The starting design is an antibody Fv that sits against a plasmid stabilization system protein from Bacteroidia, with its heavy chain mainly on the target's helices and its light chain along an N-terminal strand.

Target: MALKIKWTEEAEETFDAVIEYLENKWTEKEARNFAQKTNKVIEQIQKNPYQFKASAVENVRKALVTKHNSLFYNVNEEDSIIELYSFWDNRKDPGKLQY

Starting design: VH: QVQLQESGPGLVKPSETLSLTCTVSGGSVSGSLQLLGWIRQPPGKGLEWIGSILGPDKTFYNPSLKSRVTISVDTSKNQFSLKMNSMTAADTAVYYCARGALLGLLEDYLRGGFAAGYWGQGTLVTVSS VL: QSALTQPPSVSGAPGQRVAISCTGSSANIGAGSNVHWYQQLPRTAPKLLIYGEYYLLSGVPDRFSGSQSGTSASLVITGLQPEDEADYFCQSYDSSLSANVFGTGTKVTVL

Here is the predicted structure of the unmutated complex.
């Protein structure tokens, strides 16, 4: 049974922020590569939600999208939903991570 | 929270040019992966895609309207615009500006697809003499 | 003739399941083009509910789901609520028309 993928507002906002950063500070190619890798990671989560490691927060998992960015998500089996929480810059202070 | 707001005339005479502007807040109109577009809805009828623009160099128009339509972006004002020439009564509709949802759709967008993730409130344009 | 055809109306009682079909062709859904679904409440702008069959935007209730197979797609609403009464449109890209095409629209009535 395929799980639905639900974007949170934070995931939408943080995804857009990464794209804007890459376009402004790097290249359009880097931003496009991030978008393509994100699509692939989301497909992998949909096919096998538990393949990526657990985070410090119960029921939240962390998938590496690129060297510098991770996607935090949960698996809500009761509602058959994978909820995308946030795109996180791995270089930030881990003490500020809430997942 | 991306927000879009249409502005422009509500009344246009037959044969004249419609000019609408969409102001974007809470997000940018610039960038190669930003998909912006226009959709219209005649009163009591369905939706019609007018056209879209992906970054500065990829413009897609509905072929039924292509000869009359220009979509452009003004990054300095964070706005994008619709010009439609030779208006007729059949063009009376609510006109919506929209921004595409990028998330998982990049390849579709490169081929001309458009999923309107964020909509303006709409502006009624009446074509009447 | 619309490239995407929907039933003009469907109805259900609160708590029930309704399904809205979207029938396309080999030039759109049958070519693997993604199907998107919009809800339009009276006198308001449309709102994207579901894109790419499985993706829900933030703020969309979990009772909405989509699927597509062959040349057709379906929007399902489970646990129908009074606030779900609206017009619903499917949308996809049609390669033969070189255009994004919207379905004919379906009015959902909550009894």

Numbering is sequential along each chain rather than by an antibody scheme, and heavy and light always refer to the binder. Nothing here is measured in a lab: every structure and every effect is a computed prediction.

In CDR-H1, heavy Ser32 and Leu33 hydrogen-bond to target Glu23. In CDR-H3, heavy Leu102 and Leu103 cover the aromatic patch of target Trp7 and Phe15, while heavy Leu106 lies against target Arg32 and Gln36. In CDR-L2, light Tyr54 and Leu56 pair backbone to backbone with the target strand at Ile5 and Trp7. Light Ser58 hydrogen-bonds to target Glu12, and light Asp62 forms a salt bridge with target Lys6. Each variant is compared with the parent sequence, the best design up to that point.

Consider heavy p.Leu103Asp/p.Tyr118His, which is predicted to worsen binding greatly. In the parent sequence, the leucine rests on target Trp7 and Phe15 and the tyrosine hydrogen-bonds to target Glu12. The variant cannot be placed reliably, so its contacts are unknown. Burying a carboxylate against aromatic rings is plausibly costly, though the histidine may contribute.

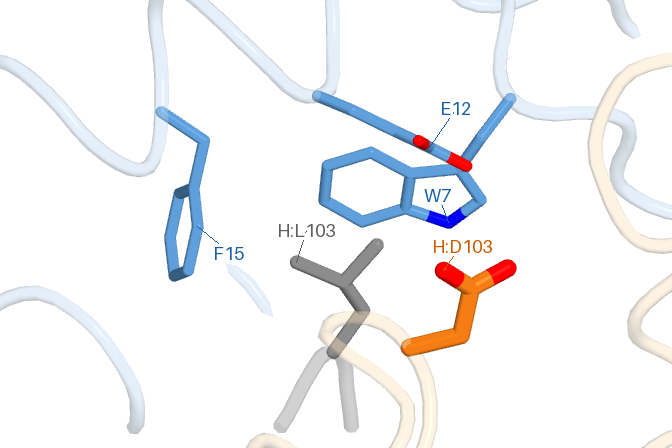
Heavy p.Leu103Asp beside target Trp7, Glu12 and Phe15, with the old side chain gray, the new one orange and target residues blue. Only one of the repeated predictions is pictured each time, with dashes for its possible hydrogen bonds; the discussion ignores those that don't recur across predictions.

Honestly, the heavy p.Gly31Asn/p.Glu107Gly variant looks like a large step backward in the prediction. The asparagine only grazes target Glu20 and Glu23, and the new glycine gives up a hydrogen bond to target Gln36. Neighboring leucines also shift their packing, so removing one glycine and adding another may reshape the loops.

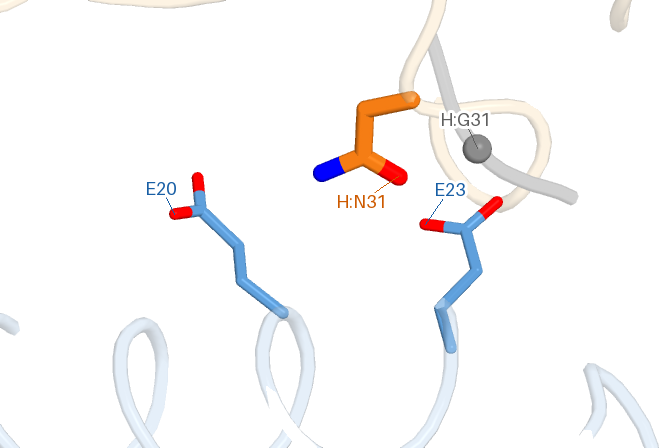
Heavy p.Gly31Asn beside target Glu20 and Glu23.

If the binder takes on heavy p.Leu105Ile/p.Leu106Tyr, its engagement is expected to be severely impaired. The isoleucine gains only a glancing contact with target Asn39, and the tyrosine keeps target Arg32 but loses Gln36. Hydrogen bonds from heavy Tyr118 to target Glu12 and from light Tyr51 to target Trp7 also disappear, suggesting a wider disturbance.

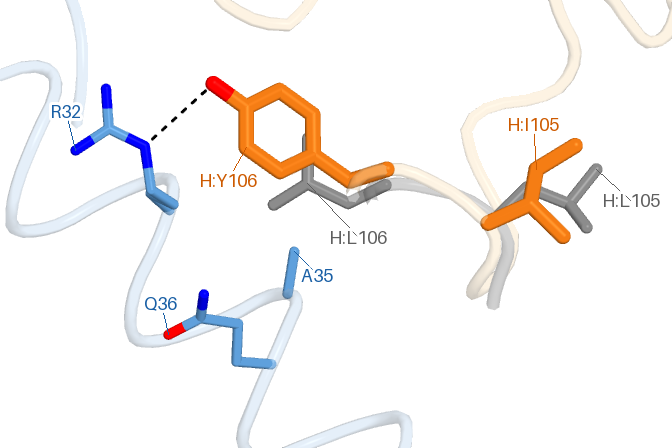
Heavy p.Leu105Ile/p.Leu106Tyr with target Arg32, Ala35 and Gln36.

With heavy p.Gly31Ala/light p.Tyr54Phe, predicted binding holds about steady. Alanine, like glycine, just brushes target Glu23. Phenylalanine loses the tyrosine's packing against target Ala2 and Gln46 but keeps the backbone hydrogen bond to target Ile5, which may be what matters here. The parent sequence stays as it is.

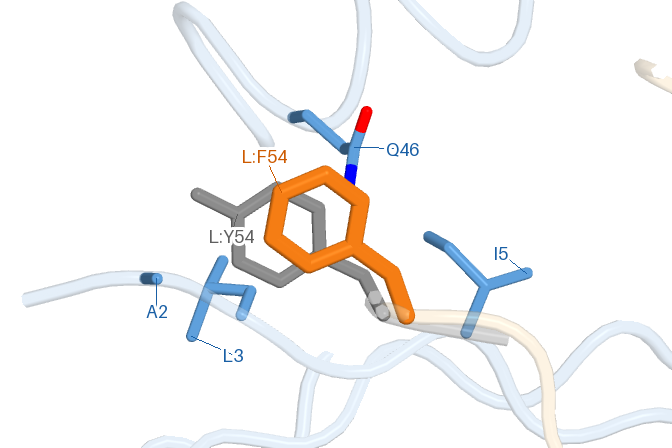
Light p.Tyr54Phe near target Ala2, Leu3, Ile5 and Gln46.

Consider heavy p.Gly31Asn/p.Leu106Arg, which worsens modelled binding. The asparagine again makes only faint contacts. The arginine leaves the leucine's site on target Arg32 and Gln36, perhaps through repulsion between like charges, and heavy Leu103 slips from the aromatic patch to target Ile19.

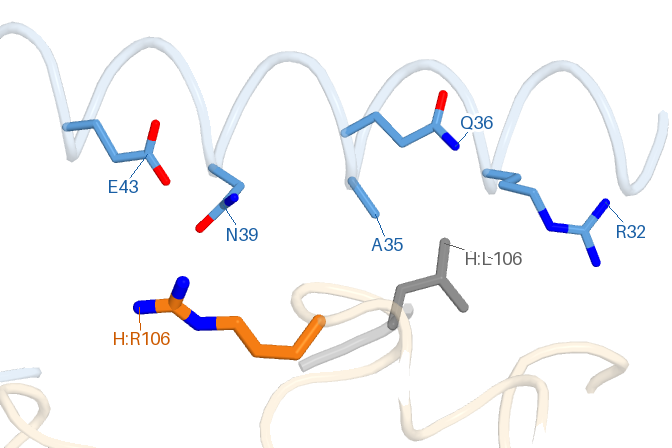
Heavy p.Leu106Arg near target Arg32, Ala35, Gln36 and Asn39.

Honestly, the heavy p.Gly31Leu/p.Ala101Arg variant looks like an improvement in predicted binding. Leucine packs against target Glu20 and Glu23, where glycine offers almost nothing. Arginine replaces an alanine that has no lasting contact and forms salt bridges with target Glu12 and Asp16, although heavy Tyr118 loses its bond to that glutamate. Both new side chains reach the acidic face of one helix, and either could supply the gain. This variant becomes the parent sequence.

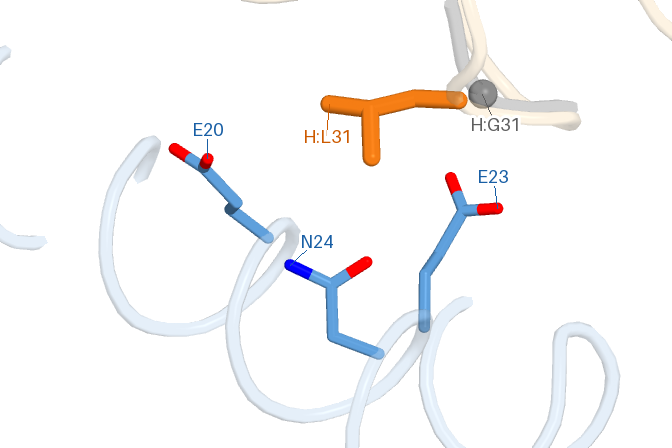
Heavy p.Gly31Leu beside target Glu20, Glu23 and Asn24.

If the binder takes on heavy p.Arg101Thr/p.Leu102Phe, its engagement is predicted to suffer. Threonine, short and neutral, loses the salt bridges to target Glu12 and Asp16. Phenylalanine keeps the leucine's contacts with target Phe15 and Ile19 and adds Ala35, so the missing charge seems the likelier cause.

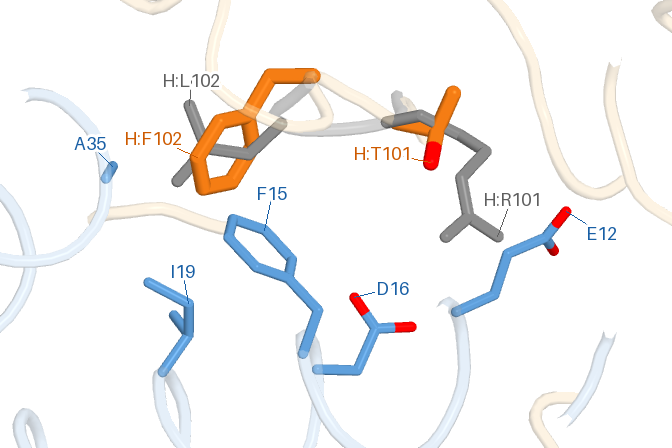
Heavy p.Arg101Thr/p.Leu102Phe with target Glu12, Phe15, Asp16, Ile19 and Ala35.

With heavy p.Ser32Asp/p.Leu33Lys, computed binding weakens sharply. The original pair hydrogen-bonds to target Glu23 and packs around target Glu28, Ala31 and Arg32, whereas the variant has no trustworthy placement. Charge mismatch is a reasonable guess, since the aspartate would face two glutamates and the lysine an arginine.

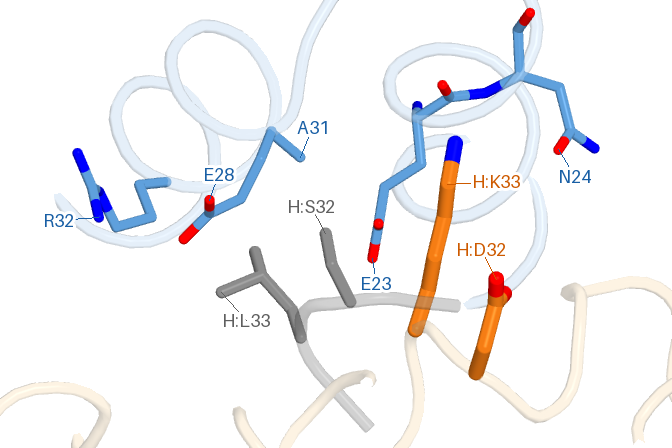
Heavy p.Ser32Asp/p.Leu33Lys laid onto the parent sequence's pose, with target Glu23, Glu28, Ala31 and Arg32.

Consider heavy p.Leu102His/p.Leu106Ile, which is expected to worsen binding. Histidine stays on target Phe15 and Ile19 and hydrogen-bonds to target Asp16, but heavy Arg101 loses its salt bridge to that aspartate. Isoleucine touches target Ala35 in place of Arg32 and Gln36. Either exchange could be a poor trade.

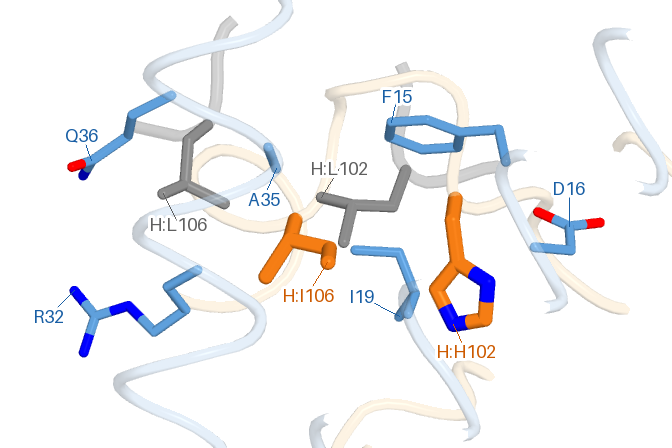
Heavy p.Leu102His/p.Leu106Ile with target Phe15, Asp16, Ile19, Arg32, Ala35 and Gln36.

The heavy p.Leu102Arg/light p.Tyr54Asp variant honestly looks like a major setback in the prediction. The arginine forms salt bridges with target Glu12 and Asp16, but the binder sits in a different pose, and the aspartate lacks the tyrosine's backbone bond to target Ile5 and its contact with Ala2. New charge pairs apparently cannot make up for a disrupted fit.

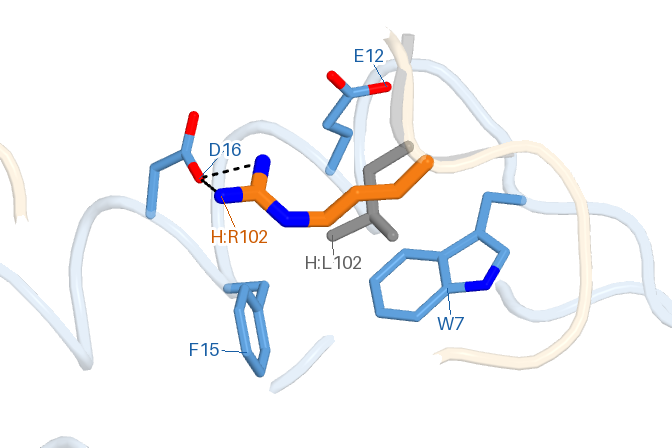
Heavy p.Leu102Arg with target Trp7, Glu12, Phe15 and Asp16, the old binder laid onto the new pose.

If the binder takes on light p.Leu56Trp/p.Leu57Ile, its modelled engagement is impaired. Tryptophan keeps the backbone bonds to target Ile5 and Trp7 and adds packing on Lys6, while light position 57 stays peripheral. These local contacts do not explain the decline. Elsewhere, heavy Arg101 loses target Asp16, heavy Leu106 loses target Arg32 and light Asp62 loses target Ile81, which may reflect a shift in seating.

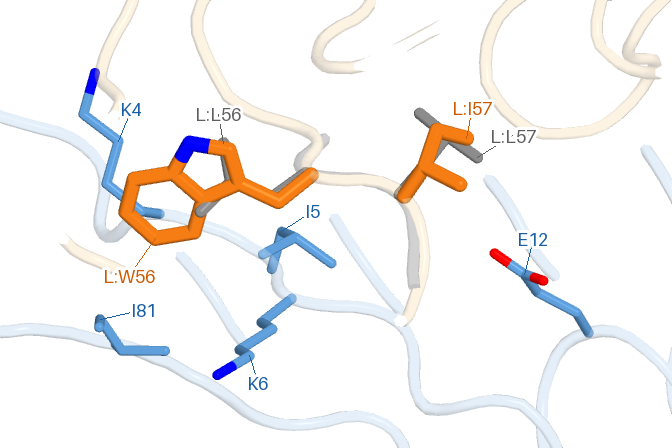
Light p.Leu56Trp/p.Leu57Ile near target Lys4, Ile5, Lys6, Glu12 and Ile81.

With heavy p.Ser32Lys/p.Leu102Ile, predicted binding improves. Lysine gives up the serine's side-chain hydrogen bond to target Glu23 but keeps the backbone bond and the packing on target Glu28, and its charge may suit these acidic neighbors. Isoleucine holds target Phe15 and releases Ile19, while heavy Arg99 takes over the salt bridge to target Asp16 from heavy Arg101. The contacts do not single out either change, and both enter the parent sequence.

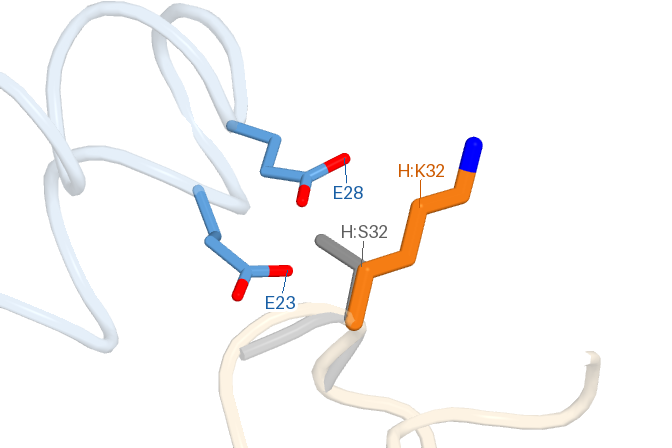
Heavy p.Ser32Lys beside target Glu23 and Glu28.

Consider heavy p.Leu31Lys/light p.Tyr54Asp, which lowers predicted affinity. Lysine loses the leucine's packing on target Glu20 and Glu23 and forms no salt bridge, so nearby acids do not guarantee a charge pair. Aspartate gains a hydrogen bond to target Gln46 but again loses the backbone bond to target Ile5. Both losses may count.

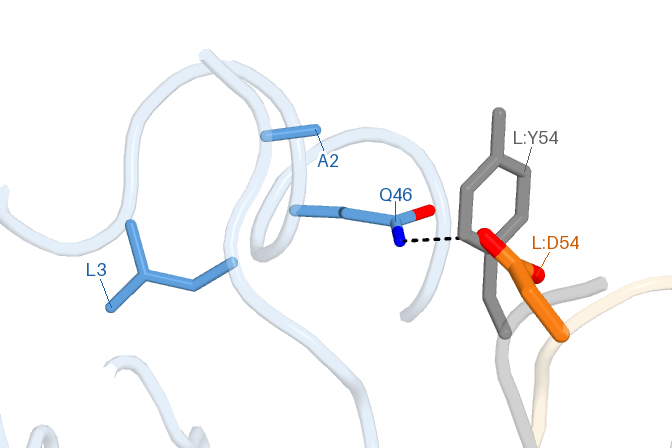
Light p.Tyr54Asp near target Ala2, Leu3 and Gln46.

Honestly, the heavy p.Lys32Ser/p.Arg101Ala variant looks like a long step backward in computed binding. Both positions revert to their starting residues. Serine recovers its side-chain bond to target Glu23, while alanine loses the packing and salt bridge at target Glu12. The result suggests that positive charge matters along this helix, without separating the two positions.

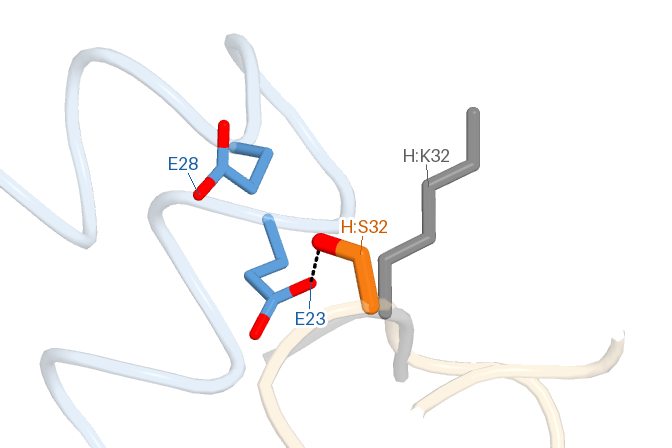
Heavy p.Lys32Ser beside target Glu23 and Glu28.

If the binder takes on heavy p.Arg101Lys/light p.Tyr55Ile, its engagement is expected to be roughly preserved. Lysine loses the arginine's packing but keeps the salt bridge to target Glu12, consistent with charge being the useful feature. Isoleucine only skims the target, whereas tyrosine lies against target Ile5 and Ile42, so that packing may be dispensable. Neither change is carried forward.

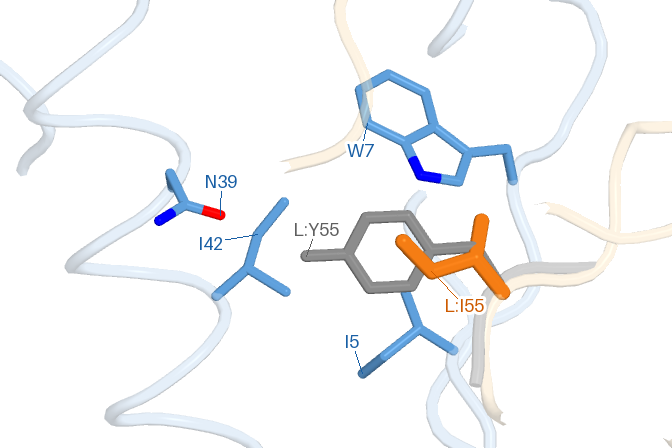
Light p.Tyr55Ile near target Ile5, Trp7, Asn39 and Ile42.

The best design overall carries heavy p.Gly31Leu/p.Ser32Lys/p.Ala101Arg/p.Leu102Ile and the original light chain. It is predicted to bind far better than the starting design, with a confidently modelled interface.

Final design: VH: QVQLQESGPGLVKPSETLSLTCTVSGGSVSLKLQLLGWIRQPPGKGLEWIGSILGPDKTFYNPSLKSRVTISVDTSKNQFSLKMNSMTAADTAVYYCARGRILGLLEDYLRGGFAAGYWGQGTLVTVSS VL: QSALTQPPSVSGAPGQRVAISCTGSSANIGAGSNVHWYQQLPRTAPKLLIYGEYYLLSGVPDRFSGSQSGTSASLVITGLQPEDEADYFCQSYDSSLSANVFGTGTKVTVL

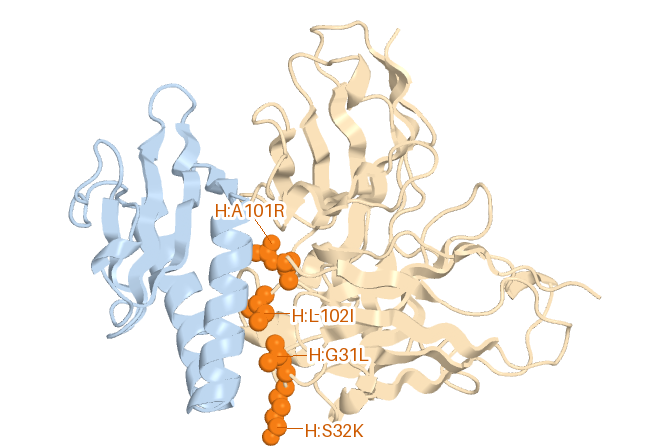
The whole final complex, with the target pale blue, the binder pale orange and side chains that differ from the start as orange spheres.

The predictions favor a binder that brings positive charge to the target's acidic helix while keeping its nonpolar packing, though every variant pairs two changes, so single-position preferences are inferences. Heavy 101 suits arginine or lysine opposite target Glu12, heavy Arg99 pairs with target Asp16, and heavy 32 suits lysine near target Glu23 and Glu28. For packing, they favor leucine at heavy 31, 33, 103 and 106, and isoleucine or leucine at heavy 102 against target Phe15.

On the light chain, they favor intact backbone pairing with target Ile5 and Trp7, with an aromatic residue at light 54 and leucine at light 56, supported by light Ser58 and Asp62. Light 55 appears more tolerant. They disfavor aspartate at heavy 32, heavy 103 or light 54, short neutral side chains at heavy 101, polar or charged replacements at the packing positions, and extra bulk at heavy 106 or light 56.